# Nanobody swaps against a rice pentacotripeptide-repeat region

The target is the pentacotripeptide-repeat region of a PRORP domain-containing protein from Oryza.

Target sequence: MVQRLVSALPLIAGYAKIGCSGKALEAFHSMLDDRIKPDEFTMAGVLSACAQLGSLEQARKVHSFIIQHRIRKNHFVLNGLVDMFAKCDDLAFARKIFDNMQWRNTECWNLMISALSTHG

Starting nanobody, numbered sequentially: QVQLVESGGGLVQAGGSLRLSCAASGSTLPRYGDGWYRQAPGKQREVVATSRILLSAKYADSVKGRFTISRDNDKNTVDLQMNNLKPEDTADYYCRALVFDDDRGVEDYWGQGTQVTVSS

Structure prediction before any mutation:
């Protein structure tokens, strides 16, 4: 049980990192099927996969999941949300998330600057 | 607590169609992983269809192309449209929902079941 949770977490992040977004989302759903509650590390990987896919409908669903299940919004989750919505062409919402962050690191600023430079 | 109640079962001729409905009540907690399972006499319960938040629904190989899971938010139901039914589809059909509770972890809810009989 514990070993399976550890295995799922590296798979989601690993698949997202190498651009295998579909496989990352499959791993996420296998985690849910196994009755393992996702945490902020899980969702950071899922957000990266969704950013690569660029579907705004999917982005709204994963954002709702994070809210409804009270997933902790650490810097990785917040940066992931900004990046995902920017890449899904909802720059207004990406900006809203960015503006409401209590503090922002260099990565967060780079994400927003890149999004605005593209077509902001 | 969530209460799940199935309806729509019955006797149908091979090649026919049925629509099963799973009504959910009594829950303010978010849920997902809604699915349909079946159990034929003397057999183990098997997955038929599972809705997925970020991917298309997943189906057992034996029902792909014939069955469709969908959600009706107005009626708060999860439905299973079953087309081109075969005698081997004869079973008790159960709906399932997962709820992630902050205090209790993952809770697994099942309906009472509805009987489907497909005659040749």
């Amino acid at each position: 049980m514990v070993q399976r949770l550890v295995s799922a977490l590296p798979l989601i992040a690993g698949y997202a990192k190498i651009g295998c977004s579909g496989k990352a989302l499959e791993a996420f759903h296998s985690m849910l099927d196994d009755r393992i509650k996702p945490d902020e590390f899980t969702m950071a990987g899922v957000l990266s996969a969704c950013a690569q896919l660029g579907s705004l409908e999917q982005a709204r669903k994963v954002h709702s999941f994070i809210i409804q299940h009270r997933i902790r919004k650490n810097h990785f989750v917040l940066n992931g949300l900004v990046d995902m919505f920017a890449k899904c062409d909802d720059l207004a919402f990406a900006r809203k998330i960015f503006d409401n962050m209590q503090w922002r690191n260099t990565e967060c600023w780079n994400l927003m600057i890149s999004a605005l430079s593209t077509h902001g | 607590q969530v209460q799940l109640v199935e309806s729509g079962g019955g006797l149908v001729q091979a090649g026919g169609s049925l629509r099963l409905s799973c009504a959910a009540s009594g829950s303010t907690l978010p849920r997902y992983g809604d699915g349909w399972y079946r159990q034929a006499p003397g057999k183990q319960r098997e997955v038929v269809a599972t809705s997925r938040i970020l991917l298309s629904a997943k189906y057992a190989d034996s029902v792909k192309g014939r069955f469709t899971i969908s959600r009706d938010n107005d009626k708060n139901t999860v439905d299973l449209q079953m087309n081109n039914l075969k005698p081997e589809d004869t079973a008790d059909y159960y709906c399932r929902a997962l709820v992630f509770d902050d205090d209790r972890g993952v809770e697994d809810y099942w309906g009472q079941g509805t009987q489907v009989t497909v005659s040749s």

All structures and binding effects described here are computed predictions, not laboratory measurements.

## Proline 30 to glutamate, leucine 54 to proline

How does this pair compare with the parent, the best design so far? The modelled interface deteriorates sharply, leaving no reliable pose, so the parent stays. Its Pro30, in CDR1, rests on target Gln68 and His69. Its Leu54, in CDR2, nestles among target Leu25, Phe28 and Val62 and makes backbone hydrogen bonds to His29 and Gln58, an arrangement proline could disrupt.

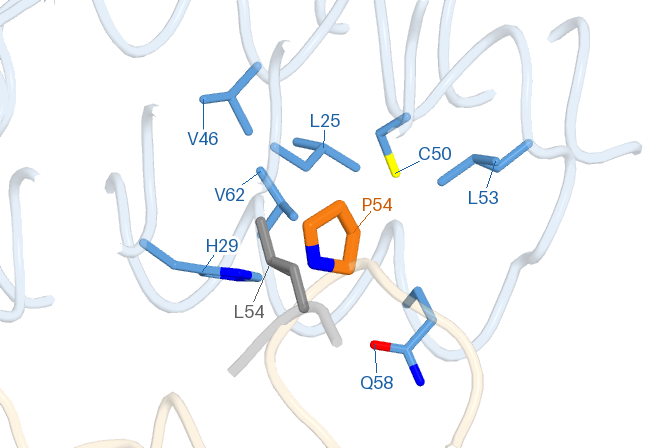
Leucine 54 to proline near target Leu25, His29 and Val62, with the old side chain gray, the new orange and target residues blue. These views use one predicted model apiece and draw its polar contacts as dashes; the discussion ignores those that don't recur across predictions.

## Arginine 52 to lysine, leucine 54 to methionine

What do two conservative CDR2 swaps do? They come out far behind in the prediction, with no dependable placement. The parent's Arg52 forms a salt bridge with target Glu26 and lies against His29. Charge and hydrophobicity are preserved, so shape probably matters at one or both positions.

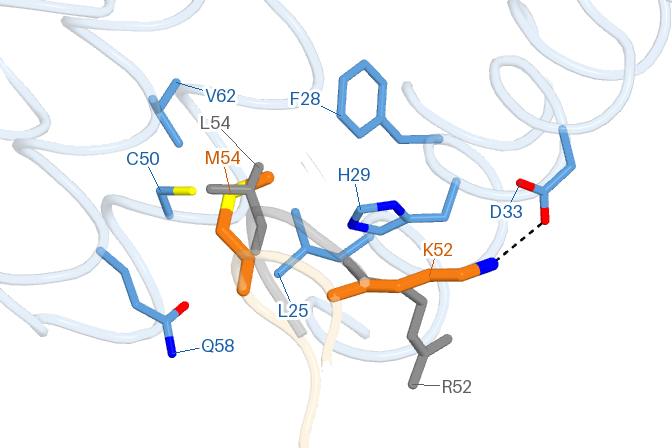
Leucine 54 to methionine and arginine 52 to lysine near target Leu25, Phe28 and His29.

## Isoleucine 53 to leucine, valine 106 to alanine

How do these CDR2 and CDR3 swaps fare? The modelled interface improves, and both carry forward. Leu53 keeps the backbone hydrogen bond to target His29 and the contact with Phe65, and also reaches Lys61. Ala106 stays against target Arg35 and adds a backbone hydrogen bond to it. Either could account for the gain.

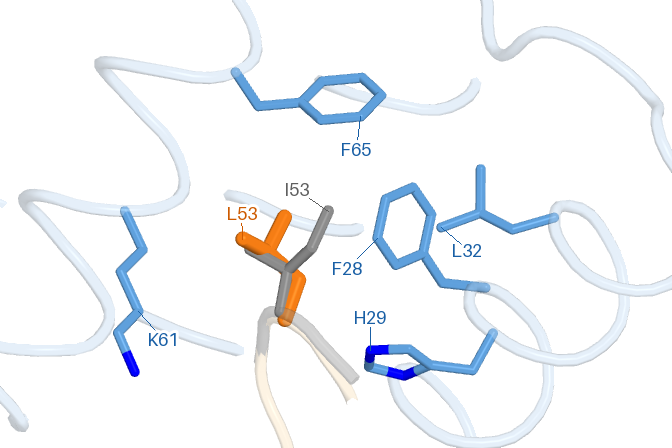
Isoleucine 53 to leucine near target His29, Lys61 and Phe65.

## Phenylalanine 100 to tyrosine, alanine 106 to glutamine

What follows from making CDR3 more polar? This round is predicted to impair binding severely. Phe100 lies against target Leu32, Arg35, Ile36, Lys37 and His69, whereas Tyr100 keeps only His69. Gln106 leaves target Arg35 to hydrogen-bond with the Leu32 backbone, apparently poor compensation.

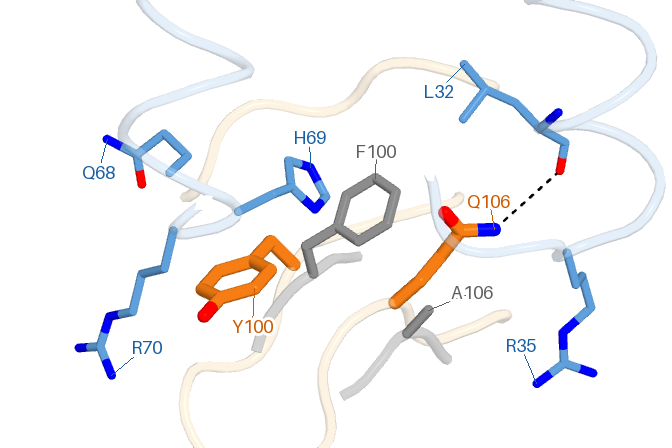
Phenylalanine 100 to tyrosine and alanine 106 to glutamine near target Leu32, Arg35 and His69, with the old binder laid onto the new pose.

## Leucine 53 to arginine, leucine 55 to arginine

What do two arginines do in CDR2? The variant comes out far behind in the prediction, without a trustworthy pose. The parent's Leu55 covers target Leu25, Glu26 and His29. Long, charged chains may fit poorly here, particularly at binder position 53, beside the target's positive Lys61.

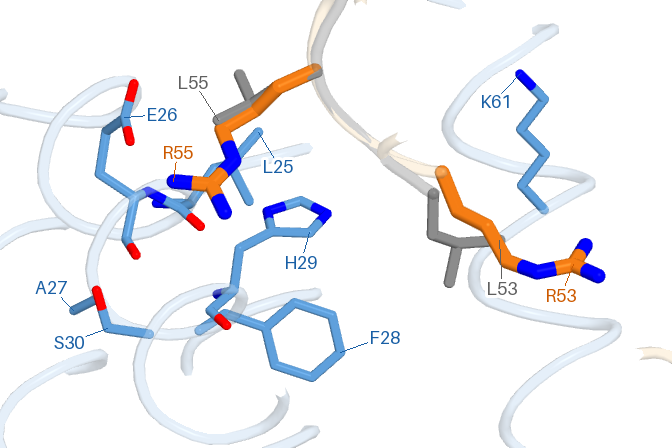
Leucines 53 and 55 to arginine near target Glu26, His29 and Lys61, with the variant laid onto the parent's pose.

## Leucine 98 to phenylalanine, phenylalanine 100 to lysine

How does this CDR3 pair perform? The modelled interface deteriorates greatly. Phe98 touches target Arg35 just as leucine does, but Lys100 gives up the ring's broad contact and retains only target Lys37, which probably repels it. Binder Asp102 also loses its salt bridge to that lysine.

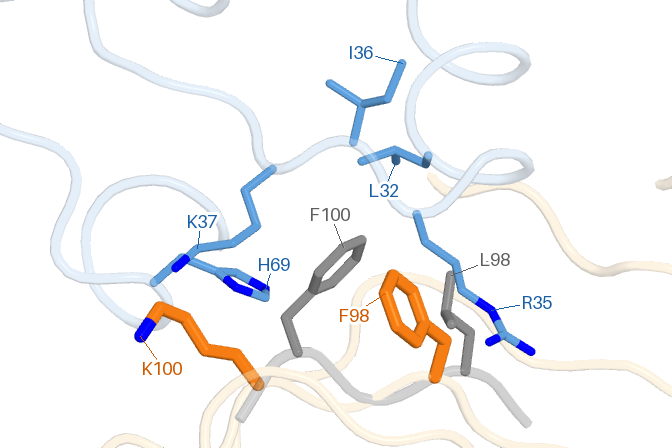
Phenylalanine 100 to lysine and leucine 98 to phenylalanine near target Arg35 and Lys37.

## Arginine 52 to leucine, leucine 55 to tyrosine

What is the effect of these CDR2 swaps? They are predicted to impair binding heavily, and no convincing pose emerges. Leu52 cannot form arginine's salt bridge to target Glu26, and Tyr55 may fit poorly against target Leu25 and His29.

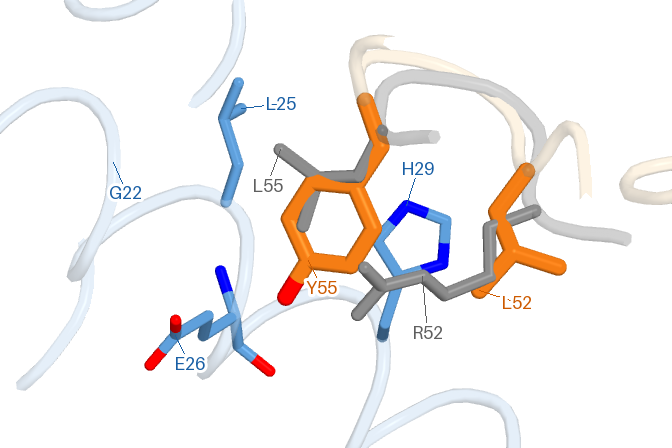
Leucine 55 to tyrosine and arginine 52 to leucine near target Leu25, Glu26 and His29.

## Tyrosine 32 to alanine, phenylalanine 100 to valine

What happens when two rings give way to smaller groups? The design comes out behind in the prediction. Tyr32, in CDR1, contacts target Phe65 and hydrogen-bonds to Gln68 and His69, while Ala32 only grazes the surface. Val100 keeps target Lys37 and His69 but loses Leu32, Arg35 and Ile36. A new salt bridge from binder Arg96 to target Asp33 seems insufficient to compensate.

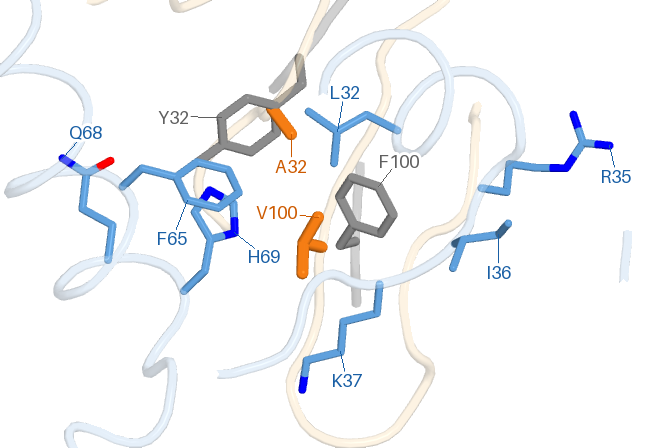
Phenylalanine 100 to valine and tyrosine 32 to alanine near target Leu32, Phe65 and His69.

## Proline 30 to isoleucine, leucine 53 to alanine

Where do these nonpolar swaps leave the design? The modelled interface deteriorates. Ile30 keeps target His69 but loses Gln68. Ala53 holds on to target Phe65 but loses Lys61 and the backbone hydrogen bond to His29, suggesting a looser fit.

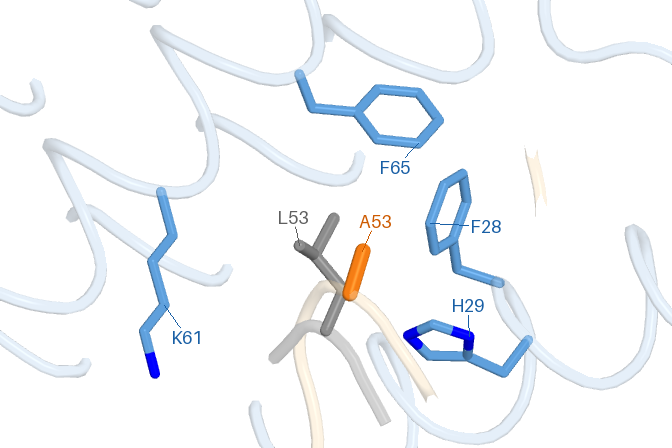
Leucine 53 to alanine near target His29, Lys61 and Phe65.

## Tyrosine 32 to glutamine, leucine 53 to tyrosine

What comes of removing one tyrosine and adding another? The pair is predicted to impair binding. Gln32 keeps target Phe65 and His69 but drops the hydrogen bond to Gln68. Tyr53 retains leucine's contacts and adds a hydrogen bond to the target's Lys61 backbone. With so much preserved, the contacts do not clearly explain the decline.

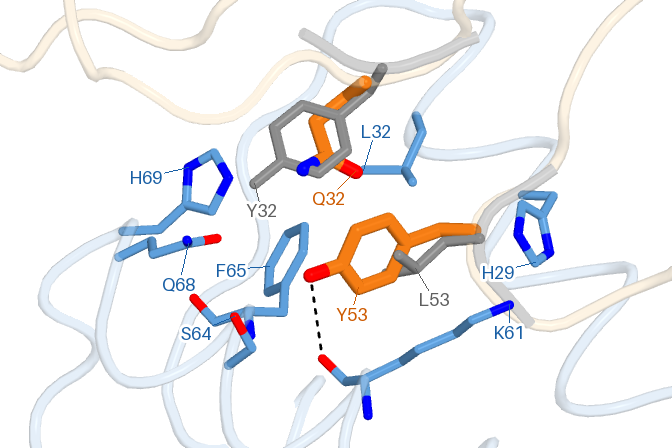
Leucine 53 to tyrosine and tyrosine 32 to glutamine near target Lys61, Phe65 and His69.

## Leucine 54 to asparagine, phenylalanine 100 to tyrosine

How do polar groups fare at these two sites? They come out far behind in the prediction, and the placement is uncertain. Asparagine is near leucine's size, but its amide probably suits target Leu25, Phe28 and Val62 poorly. Tyr100's hydroxyl may add to the cost.

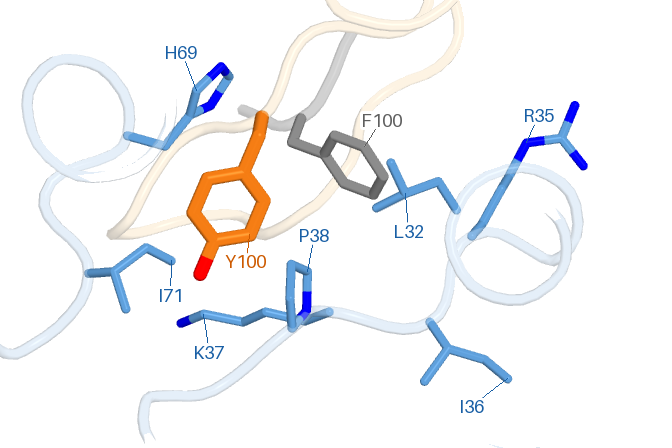
Phenylalanine 100 to tyrosine near target Leu32, Lys37 and His69.

## Leucine 54 to methionine, leucine 55 to serine

What results from replacing these neighbouring leucines? The modelled interface deteriorates steeply. Met54 keeps target Phe28 and Val62 and reaches Val46, but loses Leu25 and His29. Little Ser55 merely brushes target His29. Neither now covers target Leu25, a plausible reason for the drop.

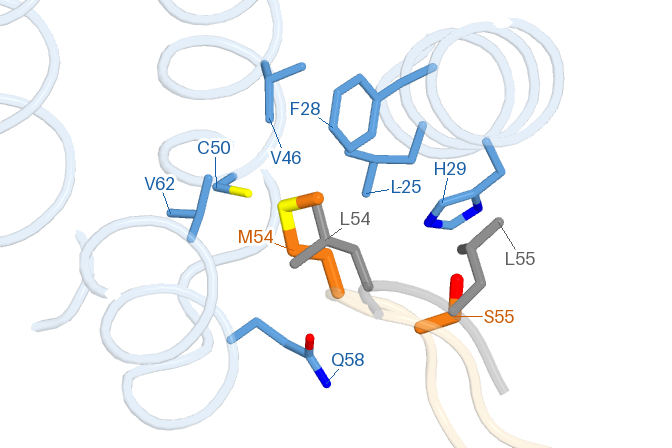
Leucine 54 to methionine and leucine 55 to serine near target Leu25, Phe28 and Val46.

## Leucine 55 to glutamate, phenylalanine 100 to leucine

How does this CDR2 and CDR3 combination do? It is predicted to impair binding greatly. Glu55 keeps only target His29, losing Leu25 and Glu26, whose negative charge may repel it. Leu100 retains target Arg35 and makes a backbone hydrogen bond to His69, but covers much less than the ring.

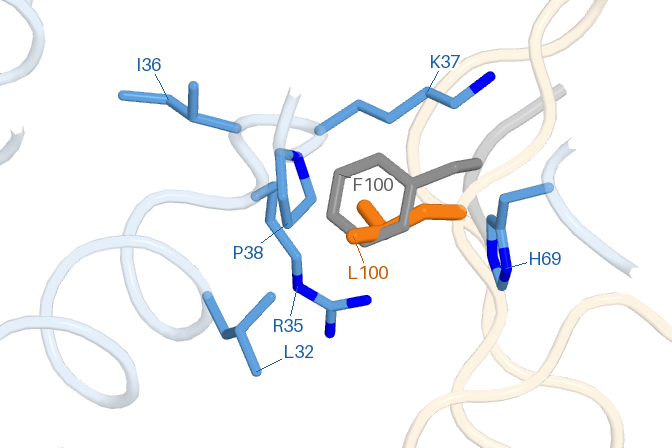
Phenylalanine 100 to leucine near target Leu32, Arg35 and His69.

## Glutamate 107 to aspartate, aspartate 108 to glutamate

What happens when two CDR3 acids trade places? The variant comes out ahead in the prediction and becomes the parent. Asp107 has no lasting target contact, and Glu108 only skims target Arg35, with which Asp108 forms a salt bridge. Elsewhere, binder Tyr32 gains target Leu32 but cedes Phe65 to binder Phe100. The contacts leave the gain unexplained.

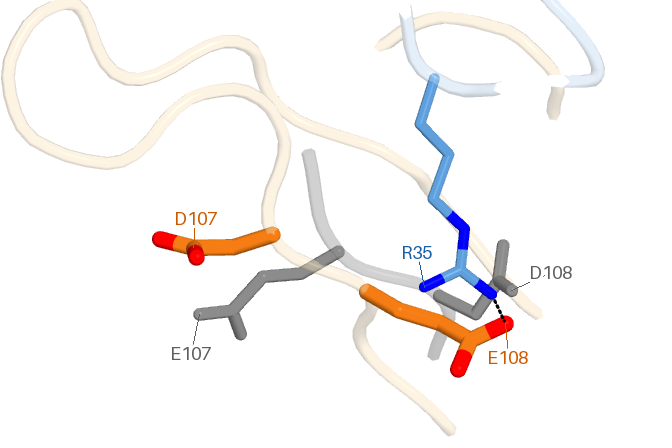
Aspartate 108 to glutamate and glutamate 107 to aspartate near target Arg35.

## Leucine 54 to tyrosine, leucine 55 to tryptophan

What do larger rings do in CDR2? The modelled interface deteriorates drastically, with no credible pose. The parent's leucines fit around target Leu25 and His29, and bulky, rigid rings probably cannot reproduce that fit.

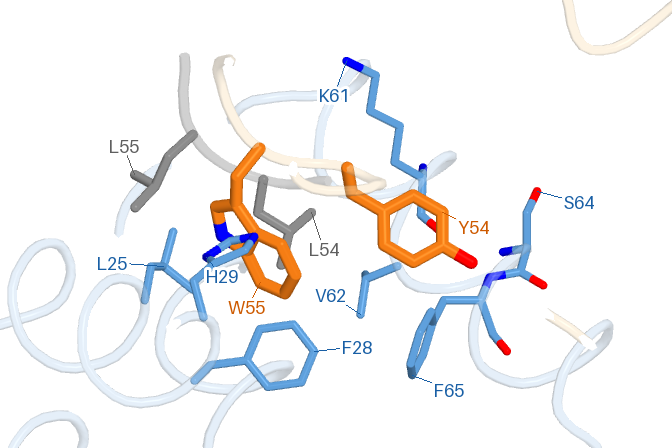
Leucine 54 to tyrosine and leucine 55 to tryptophan near target Leu25, Phe28 and His29, with the variant laid onto the parent's pose.

## Tyrosine 32 to phenylalanine, leucine 54 to aspartate

What comes of dropping a hydroxyl and adding a charge? The design falls far behind in the prediction. Phe32 preserves tyrosine's contacts with target Leu32 and His69. Asp54 keeps only target His29, and binder Leu55 loses target Leu25 and Glu26. An acid at a hydrophobic site is the likelier cause.

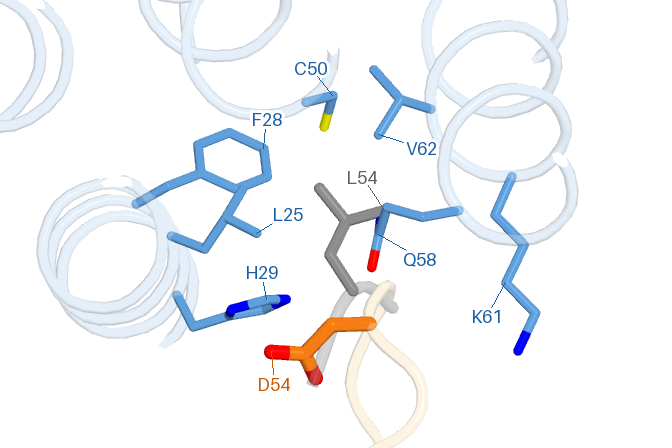
Leucine 54 to aspartate near target Leu25, Phe28 and His29.

## Tyrosine 32 to phenylalanine, leucine 98 to arginine

How does Phe32 fare alongside a CDR3 swap? Together they are predicted to improve binding, and both pass into the parent. Phe32 again keeps target Leu32 and His69. Arg98 stays against target Arg35 despite their like charges and adds a hydrogen bond to the Asp33 backbone. Binder Arg104 gains a backbone-to-backbone hydrogen bond with target Lys37. These bonds may help, though neither swap is tested alone.

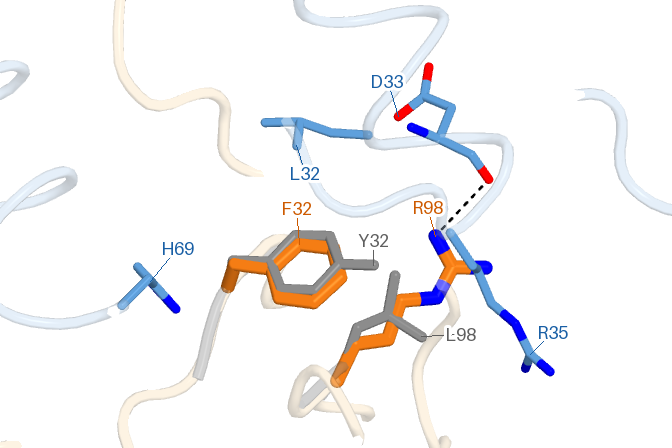
Leucine 98 to arginine and tyrosine 32 to phenylalanine near target Asp33, Arg35 and His69.

## Phenylalanine 32 to leucine, leucine 54 to glutamate

Where does this CDR1 and CDR2 pair land? Far behind in the prediction, without a reliable pose. The binder loses a ring beside target His69, while Glu54 would probably bury a charge among target Leu25, Phe28 and Val62.

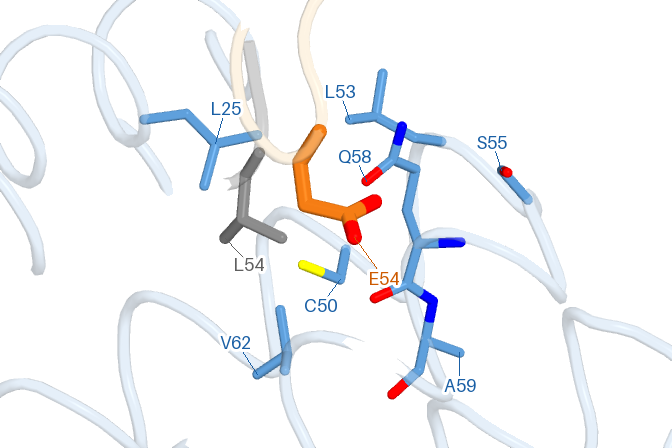
Leucine 54 to glutamate near target Leu25, Gln58 and Val62.

## The best design and what the target wants

The best design comes out far ahead of the start in the prediction, with a confidently modelled interface. It carries Phe32, Leu53, Arg98, Ala106, Asp107 and Glu108.

Its sequence: QVQLVESGGGLVQAGGSLRLSCAASGSTLPRFGDGWYRQAPGKQREVVATSRLLLSAKYADSVKGRFTISRDNDKNTVDLQMNNLKPEDTADYYCRARVFDDDRGADEYWGQGTQVTVSS

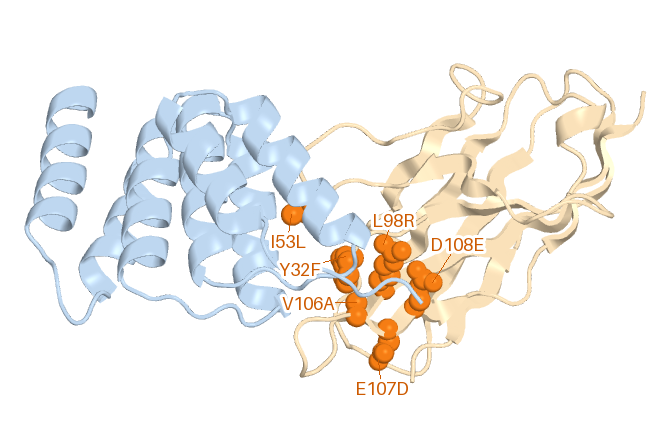
The final complex, with the target pale blue, the binder pale orange and side chains that differ from the start as orange spheres.

The predictions favor a CDR2 with leucines at 53, 54 and 55 against the target's helices, and Arg52 paired with target Glu26. Leu54 looks especially important: every pair that replaces it falls far behind, even with methionine. They also favor Pro30 and aromatic rings at binder positions 32 and 100, around target His69, with phenylalanine preferred at 100.

Along the target's loop, the favored CDR3 is more polar. Arg98 bonds to the target's Asp33 backbone, Arg104 to Lys37 and Asp39, and small Ala106 to the Arg35 backbone, while Glu108 forms a salt bridge with Arg35 in the final model.

The predictions disfavor charged, polar or bulky replacements for the CDR2 leucines, loss of either ring, and lysine beside target Lys37. Because all swaps come in pairs, each single-position preference remains an inference.